The target is an ATP-cone domain-containing protein from Candidatus Saccharibacteria.

Target sequence: MRKKNSENLPVTDKLIKKILKTECKIENIPELDAQTVEFIVKKVVAWAEKKTIVTQSEFDKKLANEVKKFNTDLGFMIEQRNKLV

Starting nanobody, numbered sequentially along the chain: QVQLVESGGGLVQAGGSLRLSCAASGRTFSIKLMGWFRQAPGKEREFVAAIFLEVGLTYYADSVKGRFTISRDNAKNTVYLQMNSLKPEDTAVYYCAASVNGDNYRRPEYYDYWGQGTQVTVSS

In silico complex, binder last:
């Protein structure tokens, strides 16, 4: 089965920080502490660098799992943010 | 249900040190965050320090940063507060707290379980 080129998501510090800030605003949850954000960013970027291809679904799941270690509700909402139904 | 038991409080001279302990028992696997708060007579309960148990990341109030250190045991059901360079202003009842959800670590209303408190008195 051939991989689709459009499925590779460039995982960056900027992308992760934007998602975290946006989801906190949407859910009316206080923003995560800067130290917490940097910890999450470091973990997710390092994880992504070990992979050849990162899909949106894989990224959302990884980010959600890291965020759940600090805020269960925010992590759950990140996991669901691109799901319809 | 989670129970929290503090120990280690007492009377100490300014400049001295104390180490507080808080042991969690019960369904401790659900605890995401543990913290220390303190309350002086006539004042509101204020944040001192917190630790996210799984990852070990720590947070401190500015008034104690550099003097106090929060840590955890290997089993992640006991947390410690090492208090160095104590000042009379640190005199308070110190409370251990635990949060299942981990929300806002600075706010007492986001903690689900509380200990009964341990008195720390710092004489000049």
């Amino acid at each position: 089965m051939r991989k689709k080129n459009s499925e590779n998501l460039p995982v960056t510090d900027k992308l992760i920080k934007k998602i975290l800030k946006t989801e906190c605003k949407i859910e009316n949850i206080p923003e995560l502490d800067a130290q917490t954000v940097e910890f999450i960013v470091k973990k997710v970027v390092a994880w992504a660098e070990k992979k050849t291809i990162v899909t949106q679904s894989e990224f959302d799941k990884k980010l959600a799992n890291e965020v759940k270690k600090f805020n269960t509700d925010l992590g759950f909402m990140i996991e669901q943010r691109n799901k319809l139904v | 249900q989670v129970q929290l038991v503090e120990s280690g409080g007492g009377l100490v001279q300014a400049g001295g040190s104390l180490r507080l302990s808080c042991a969690a028992s019960g369904r401790t696997f659900s605890i995401k965050l543990m913290g220390w708060f303190r309350q002086a007579p006539g004042k509101e309960r204020e944040f001192v320090a917190a630790i996210f148990l799984e990852v070990g990341l720590t947070y401190y109030a500015d008034s104690v940063k550099g003097r106090f250190t929060i840590s955890r045991d290997n089993a992640k059901n006991t947390v410690y507060l090492q208090m160095n360079s104590l000042k009379p202003e640190d005199t308070a009842v110190y409370y251990c707290a635990a949060s299942v959800n981990g929300d806002n670590y600075r706010r007492p209303e986001y903690y689900d379980y509380w200990g009964q408190g341990t008195q720390v008195t710092v004489s000049s």

All structures and binding effects here are computed, not measured, so they may be mistaken.

Phe52Tyr/Asn104Asp/Tyr105His is predicted to strengthen binding over the starting nanobody. In CDR2, Tyr52 rests against the target's Phe70, as Phe52 does. In CDR3, His105 keeps the tyrosine's contact with target Asp33 but gives up its hydrogen bond, and Asp104 settles against target Pro30, which the asparagine only grazes. The binder's Asn101 also gains contact with target Asp73, including a hydrogen bond to its backbone, and binder Tyr110 reaches Pro30. No single edit can take the credit, and all three carry forward as the reference, meaning the best design so far.

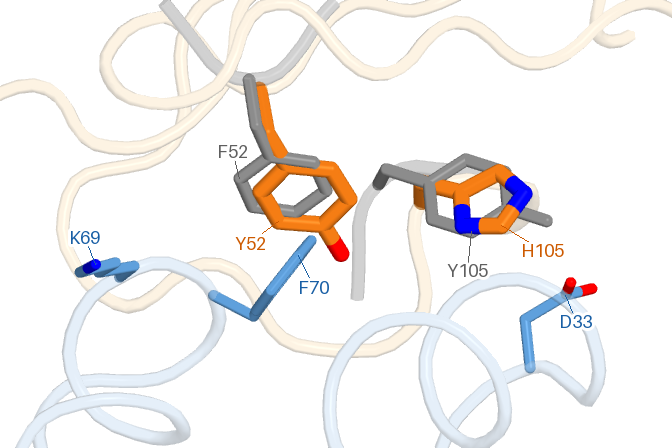
Phe52Tyr and Tyr105His near target Asp33, Lys69 and Phe70, with old side chains in gray, new ones in orange and target residues in blue. The close-ups each come from a single predicted structure, whose polar contacts are dashed; the text counts only contacts that most of the models share.

With Tyr52Lys/Leu57Arg/Tyr59Val, computed binding goes down sharply, and the model cannot place the nanobody reliably. In the reference, these CDR2 residues cover the target's Phe39, Phe70, Gln35 and Asp33, and Tyr59 hydrogen-bonds to target Thr36. Putting two positive charges beside exposed phenylalanines while removing that bond is plausibly too much for this patch.

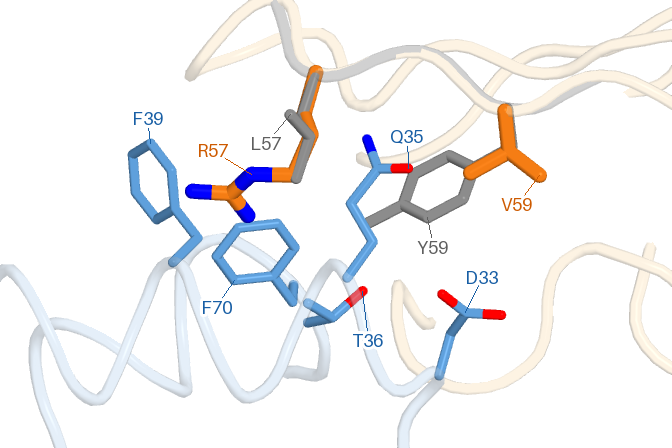
Leu57Arg and Tyr59Val laid onto the reference pose, near target Gln35, Thr36, Phe39 and Phe70.

The predicted effect of Tyr59Phe/Arg107Pro/Tyr110Met is strongly negative, again with no trustworthy pose. Phenylalanine lacks the hydroxyl that bonds to target Thr36, and methionine replaces the ring touching target Pro30. The binder's Arg107 has no consistent contact to lose, although proline could restrict the shape of CDR3. This variant cannot separate those possibilities.

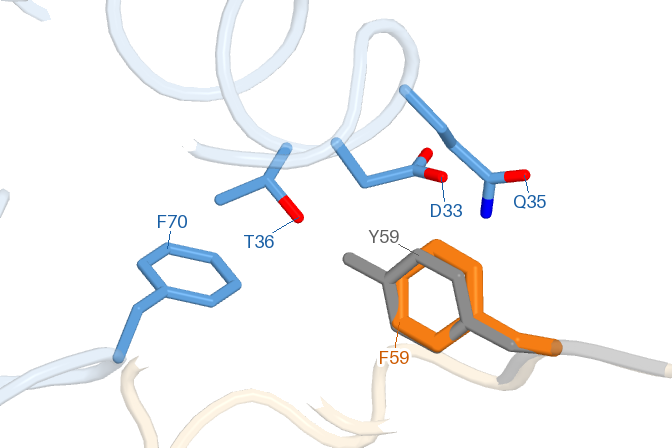
Tyr59Phe laid onto the reference pose, near target Asp33, Gln35 and Thr36.

Glu54Ser/Gly102His/Asp103Arg is predicted to bind worse. His102 makes contacts that the glycine lacks, leaning on target Lys69 and Phe70 and hydrogen-bonding to the backbone of Lys69 and Thr72. However, Ser54 loses the glutamate's contact with Lys69, and Arg103 trades a hydrogen bond to target Asn71 for a glancing touch on Phe70. The pose moves, and the CDR1 residue Lys32 loses its hold on target residues 68 to 70. The new contacts apparently do not repay the ones displaced.

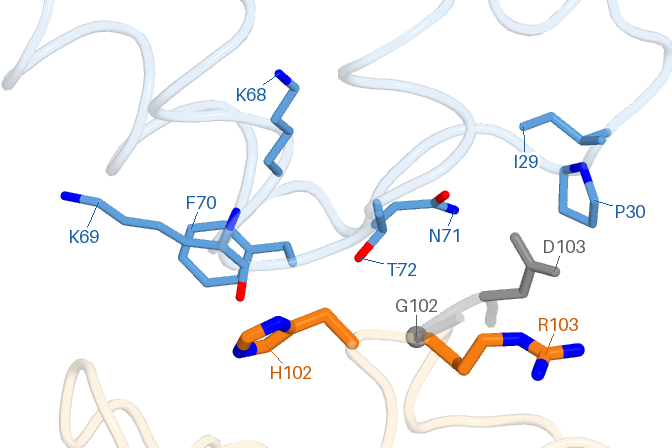
Gly102His and Asp103Arg near target Lys69, Phe70, Asn71 and Thr72.

Asn101Asp is predicted to destabilize the complex severely, leaving the binding mode uncertain. In the reference, this CDR3 asparagine pairs backbone to backbone with target Thr72 and also hydrogen-bonds to target Asp73. Aspartate has nearly the same shape, but its side chain cannot donate a hydrogen bond and it brings a negative charge next to Asp73, which probably accounts for the loss.

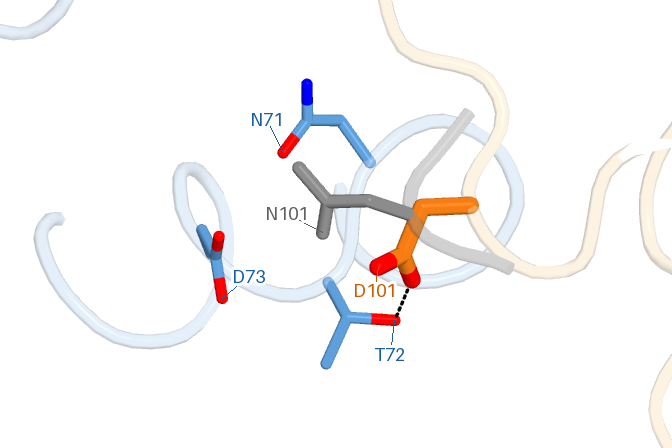
Asn101Asp beside target Asn71, Thr72 and Asp73.

Lys32Gln/Glu54Tyr/Tyr59Gln is predicted to bind much worse, and no dependable pose emerges. The edits remove the binder lysine that bonds to the backbone of target Lys68, the glutamate that lies against target Lys69, and the tyrosine that bonds to target Thr36. Several parts of the interface change at once, so the blame cannot be divided.

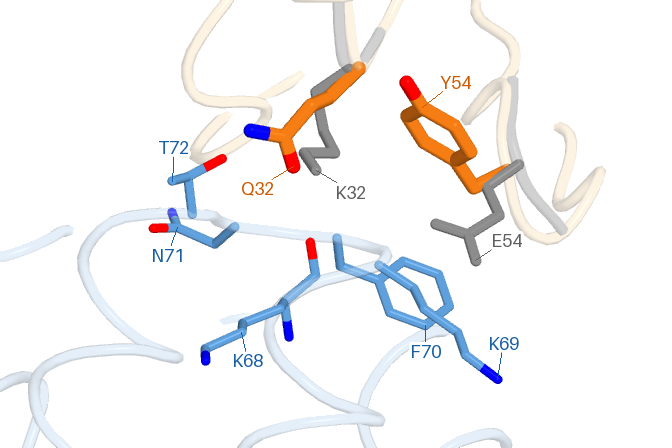
Lys32Gln and Glu54Tyr laid onto the reference pose, near target Lys68, Lys69 and Phe70.

Lys32Ile/Asn101Arg/Asp103Leu leaves computed binding about the same. Ile32 keeps contact with target Phe70 but loses the bond to the Lys68 backbone. Arg101 exchanges the network around target Thr72 and Asp73 for a backbone hydrogen bond to Asn71, and Leu103 touches Asn71 without bonding to it. Binder Asp104 also leaves Pro30. Removing an acid near the target's Asp73 may offset these losses. The reference stays, but evidently neither Lys32 nor Asn101 is indispensable in every setting.

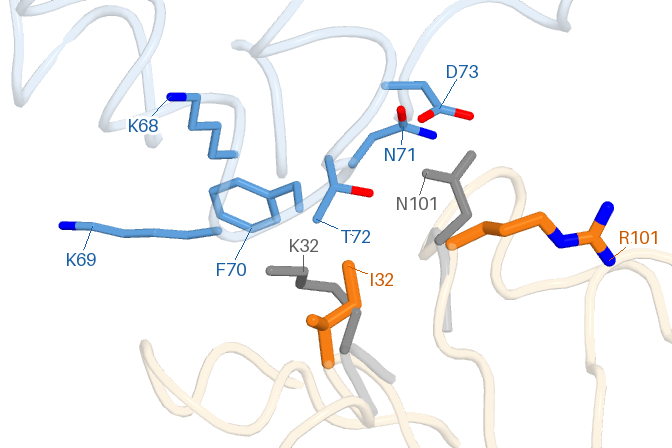
Lys32Ile and Asn101Arg near target Lys68, Phe70, Asn71 and Asp73.

For Leu57Tyr, the predicted effect is strongly negative, and the nanobody has no well-defined position. The binder's Leu57 nestles among target Gln35, Phe39 and Phe70. An aromatic ring might seem a natural partner for two phenylalanines, but tyrosine is longer, more rigid and polar at its tip, and it probably does not fit the space that leucine fills.

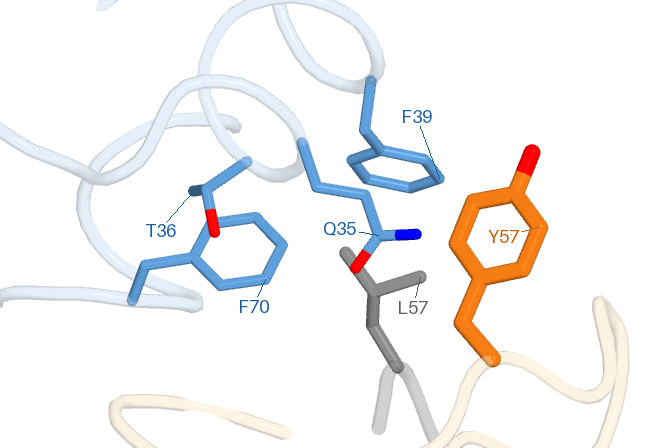
Leu57Tyr among target Gln35, Phe39 and Phe70.

Tyr52His is predicted to weaken binding. The histidine still meets target Phe70, and it adds contact with Lys69 and a hydrogen bond to that residue's backbone. Elsewhere, binder Lys32 loses its bond to the Lys68 backbone, and binder Asn101 loses its bonds to the backbone of Thr72 and Asp73. The smaller, more polar ring seems to gain locally at the expense of the other two loops.

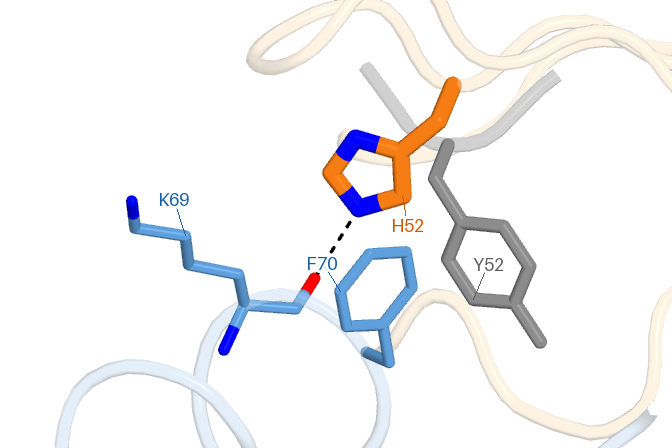
Tyr52His beside target Lys69 and Phe70.

Computed binding drops steeply with Tyr59Arg, and the pose becomes unreliable. Arginine could in principle pair with the nearby target Asp33. The likelier requirement here is a flat ring lying along Asp33 and Gln35 that holds a hydroxyl at Thr36, an arrangement that a flexible charged chain would struggle to reproduce.

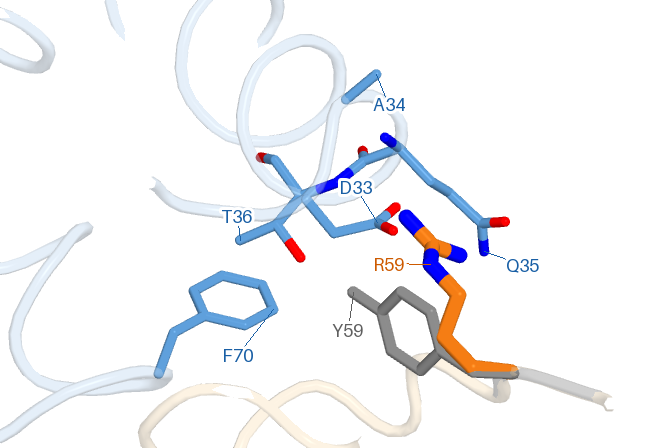
Tyr59Arg laid onto the reference pose, near target Asp33, Gln35 and Thr36.

Tyr59Phe on its own is predicted to weaken binding greatly. The ring still lies along target Asp33 and Gln35, but the hydrogen bond to Thr36 is gone. Since the two side chains differ only by a hydroxyl, this is good evidence that the bond matters in the model. It also means this edit could have been enough to sink the earlier variant that contained it.

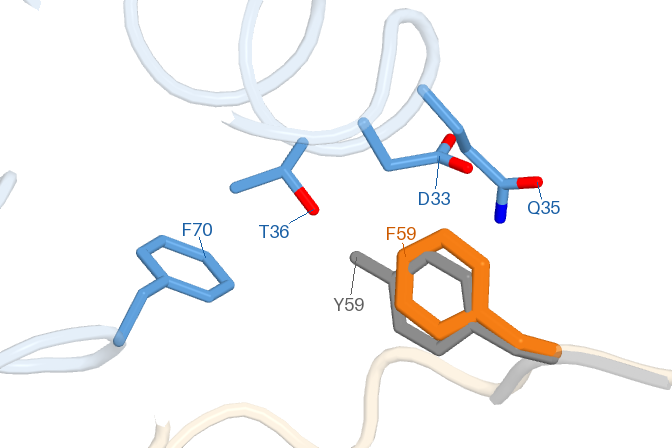
Tyr59Phe beside target Asp33, Gln35 and Thr36.

With Asp103Gly, computed binding goes up. The aspartate's hydrogen bond to target Asn71 gives way to a backbone-to-backbone bond between Gly103 and target Phe70. Binder Asn101 settles against Thr72 while losing contacts with Asp73, and binder Asp104 comes away from Pro30. Glycine's flexibility probably lets CDR3 meet the target's main chain more closely, and shedding a negative charge near Asp73 may help too. This variant becomes the reference.

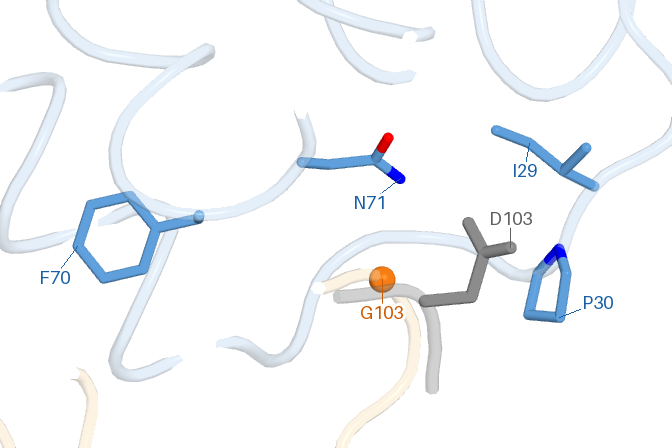
Asp103Gly near target Pro30, Phe70 and Asn71.

Lys32Glu is predicted to destabilize the complex substantially. The lysine bonds to the backbone of target Lys68 and lies along Lys69, whereas glutamate only brushes Lys69 despite their opposite charges. The pose shifts: binder Tyr52 and Gly103 pick up bonds to the Lys69 backbone, but binder Glu54 and Val55 lose Lys69, and Val55 also loses Phe70. Given that isoleucine is tolerated here in one combination, the trouble may be an acid facing backbone carbonyls as much as the missing lysine.

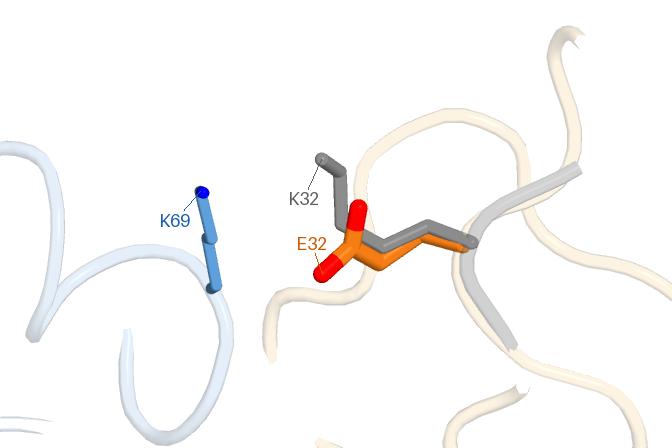
Lys32Glu near target Lys69, with the old binder laid onto the new pose.

Tyr52Arg/Tyr59Lys/Val100Leu is predicted to bind far worse, with no convincing placement on the target. Long cationic chains replace both the ring against target Phe70 and the tyrosine bonded to Thr36. The binder's Val100 hardly reaches target Thr72, so there is little to read from that edit. The single edits at 59 suggest that losing this tyrosine could be damaging enough alone.

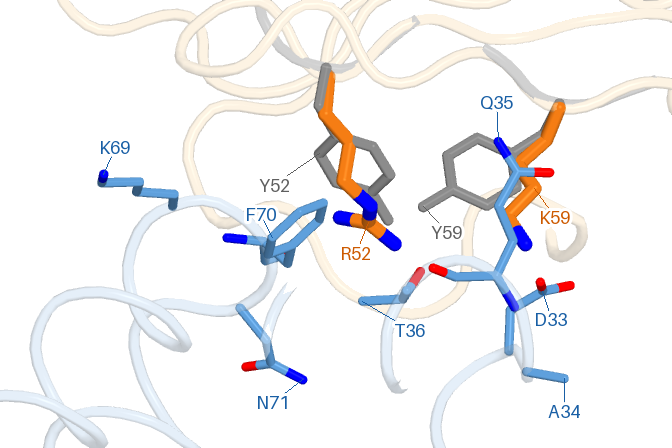
Tyr59Lys and Tyr52Arg laid onto the reference pose, near target Asp33, Thr36 and Phe70.

The predicted effect of Arg107Tyr is positive. The CDR3 arginine only skims target Pro30, while tyrosine sits against it. Aromatic faces pair well with proline rings, which is a likely source of the gain, even though binder Lys32 loses its contact with Phe70. Tyr107 carries forward into the reference.

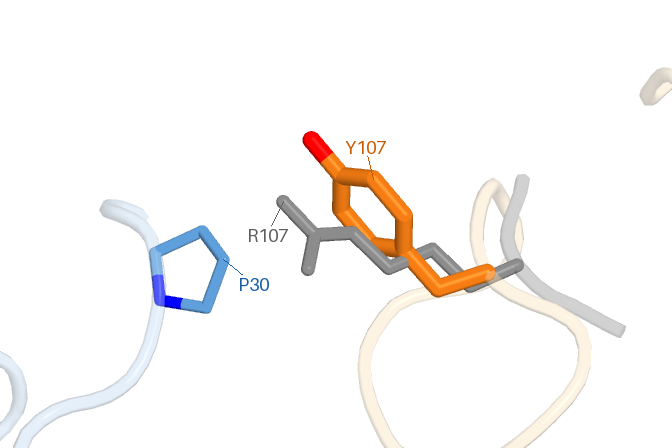
Arg107Tyr beside target Pro30.

Tyr59Ile/Gly102Thr/Gly103Leu sends computed binding far down. Ile59 retains target Gln35 but loses Asp33 and the Thr36 bond. Thr102 bonds to the backbone of target Lys68, Lys69 and Thr72, and Leu103 swaps the Phe70 backbone pairing for contacts with Asn71 and Asp73. Binder Tyr60, His105 and Arg106 also gain hydrogen bonds. Meanwhile, binder Thr58 loses its bond to Gln35, Glu54 leaves Lys69, and Asn101 no longer pairs with the Thr72 backbone. Plenty of new bonds apparently cannot replace the established ones.

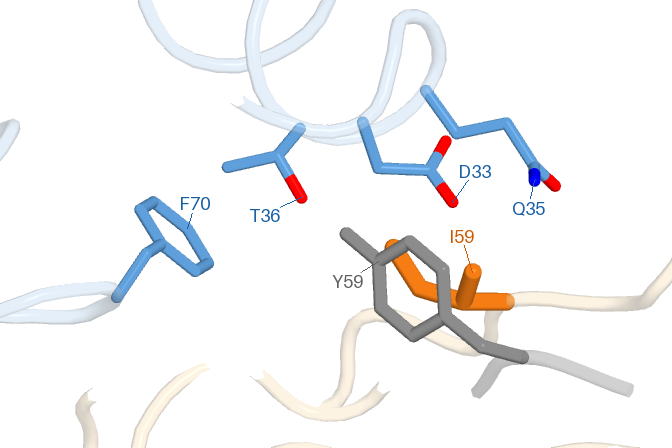
Tyr59Ile near target Asp33, Gln35 and Thr36.

Tyr52Phe/Gly103Leu/His105Tyr is predicted to weaken binding heavily. Positions 52 and 105 return to their starting residues, with Phe52 still on target Phe70 and Tyr105 regaining the hydrogen bond to Asp33. Leu103 contacts target Ile29 and loses the backbone bond to Phe70. Binder Asn101 moves from Thr72 to Asn71, and binder Lys32 bonds to Thr72 instead. A disturbed CDR3 backbone is a reasonable suspect, though the two reversions may contribute.

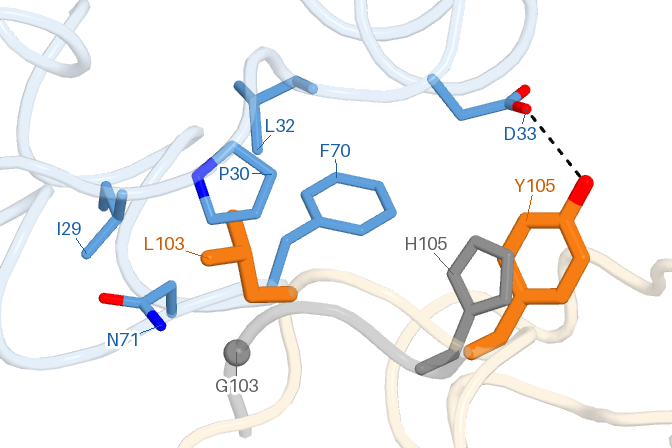
Gly103Leu and His105Tyr near target Ile29, Asp33 and Phe70.

Gly103Ser is predicted to destabilize the complex by a wide margin. Serine keeps the backbone pairing with target Phe70, but binder Asn101 loses part of its grip on Thr72 and bonds to Asn71, while binder Lys32 gains contacts with Phe70 and Thr72. These modest changes do not readily explain so large a drop. In this version of the loop, even a small side chain may disfavor the conformation that glycine allows.

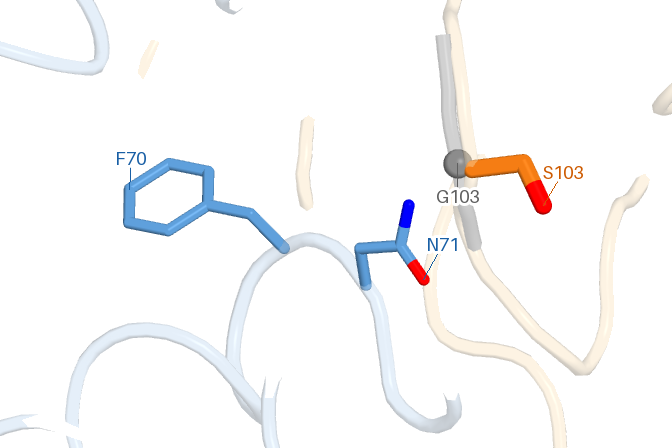
Gly103Ser beside target Phe70 and Asn71.

The best design overall carries Phe52Tyr/Asp103Gly/Asn104Asp/Tyr105His/Arg107Tyr. It is predicted to bind far better than the starting nanobody, and its interface is modelled with confidence.

Final sequence: QVQLVESGGGLVQAGGSLRLSCAASGRTFSIKLMGWFRQAPGKEREFVAAIYLEVGLTYYADSVKGRFTISRDNAKNTVYLQMNSLKPEDTAVYYCAASVNGGDHRYPEYYDYWGQGTQVTVSS

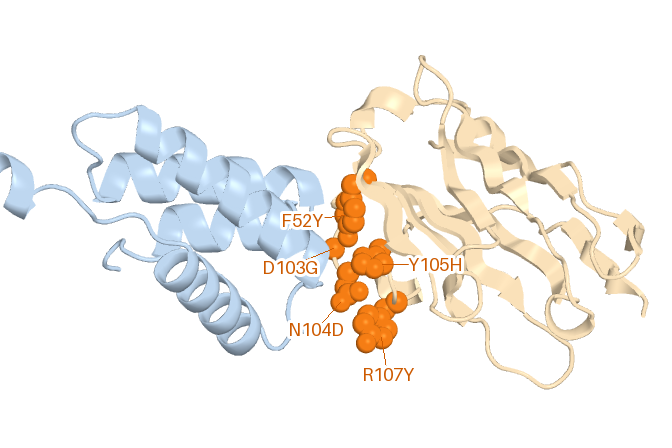
The whole final complex, with the target in pale blue, the binder in pale orange and side chains that differ from the start as orange spheres.

Against this target, the predictions favor a binder whose CDR2 covers the exposed Phe39 and Phe70 with well-fitted, uncharged side chains: Tyr52, Val55 and Leu57. Tyrosine at 57 and histidine at 52 both lower computed binding. The clearest preference is for Tyr59, with its ring along target Asp33 and Gln35 and its hydroxyl on Thr36, and every variant that replaces it fares much worse. Next to it, the backbone of binder Thr58 bonds to Gln35.

Along target residues 68 to 72, the favored hydrogen bonds go largely to the main chain. Binder Lys32 reaches the Lys68 backbone, with Glu54 beside Lys69, while Asn101 pairs with Thr72 and Gly103 with Phe70. Glycine is the best residue tried at 103, and acids are best avoided at 32 and 101. Farther along CDR3, the predictions favor an aromatic ring at 107 against target Pro30. His105 covers Asp33, though its own contribution is never isolated. Extra hydrogen bonds are no guide to better predicted binding when they come at the cost of these contacts.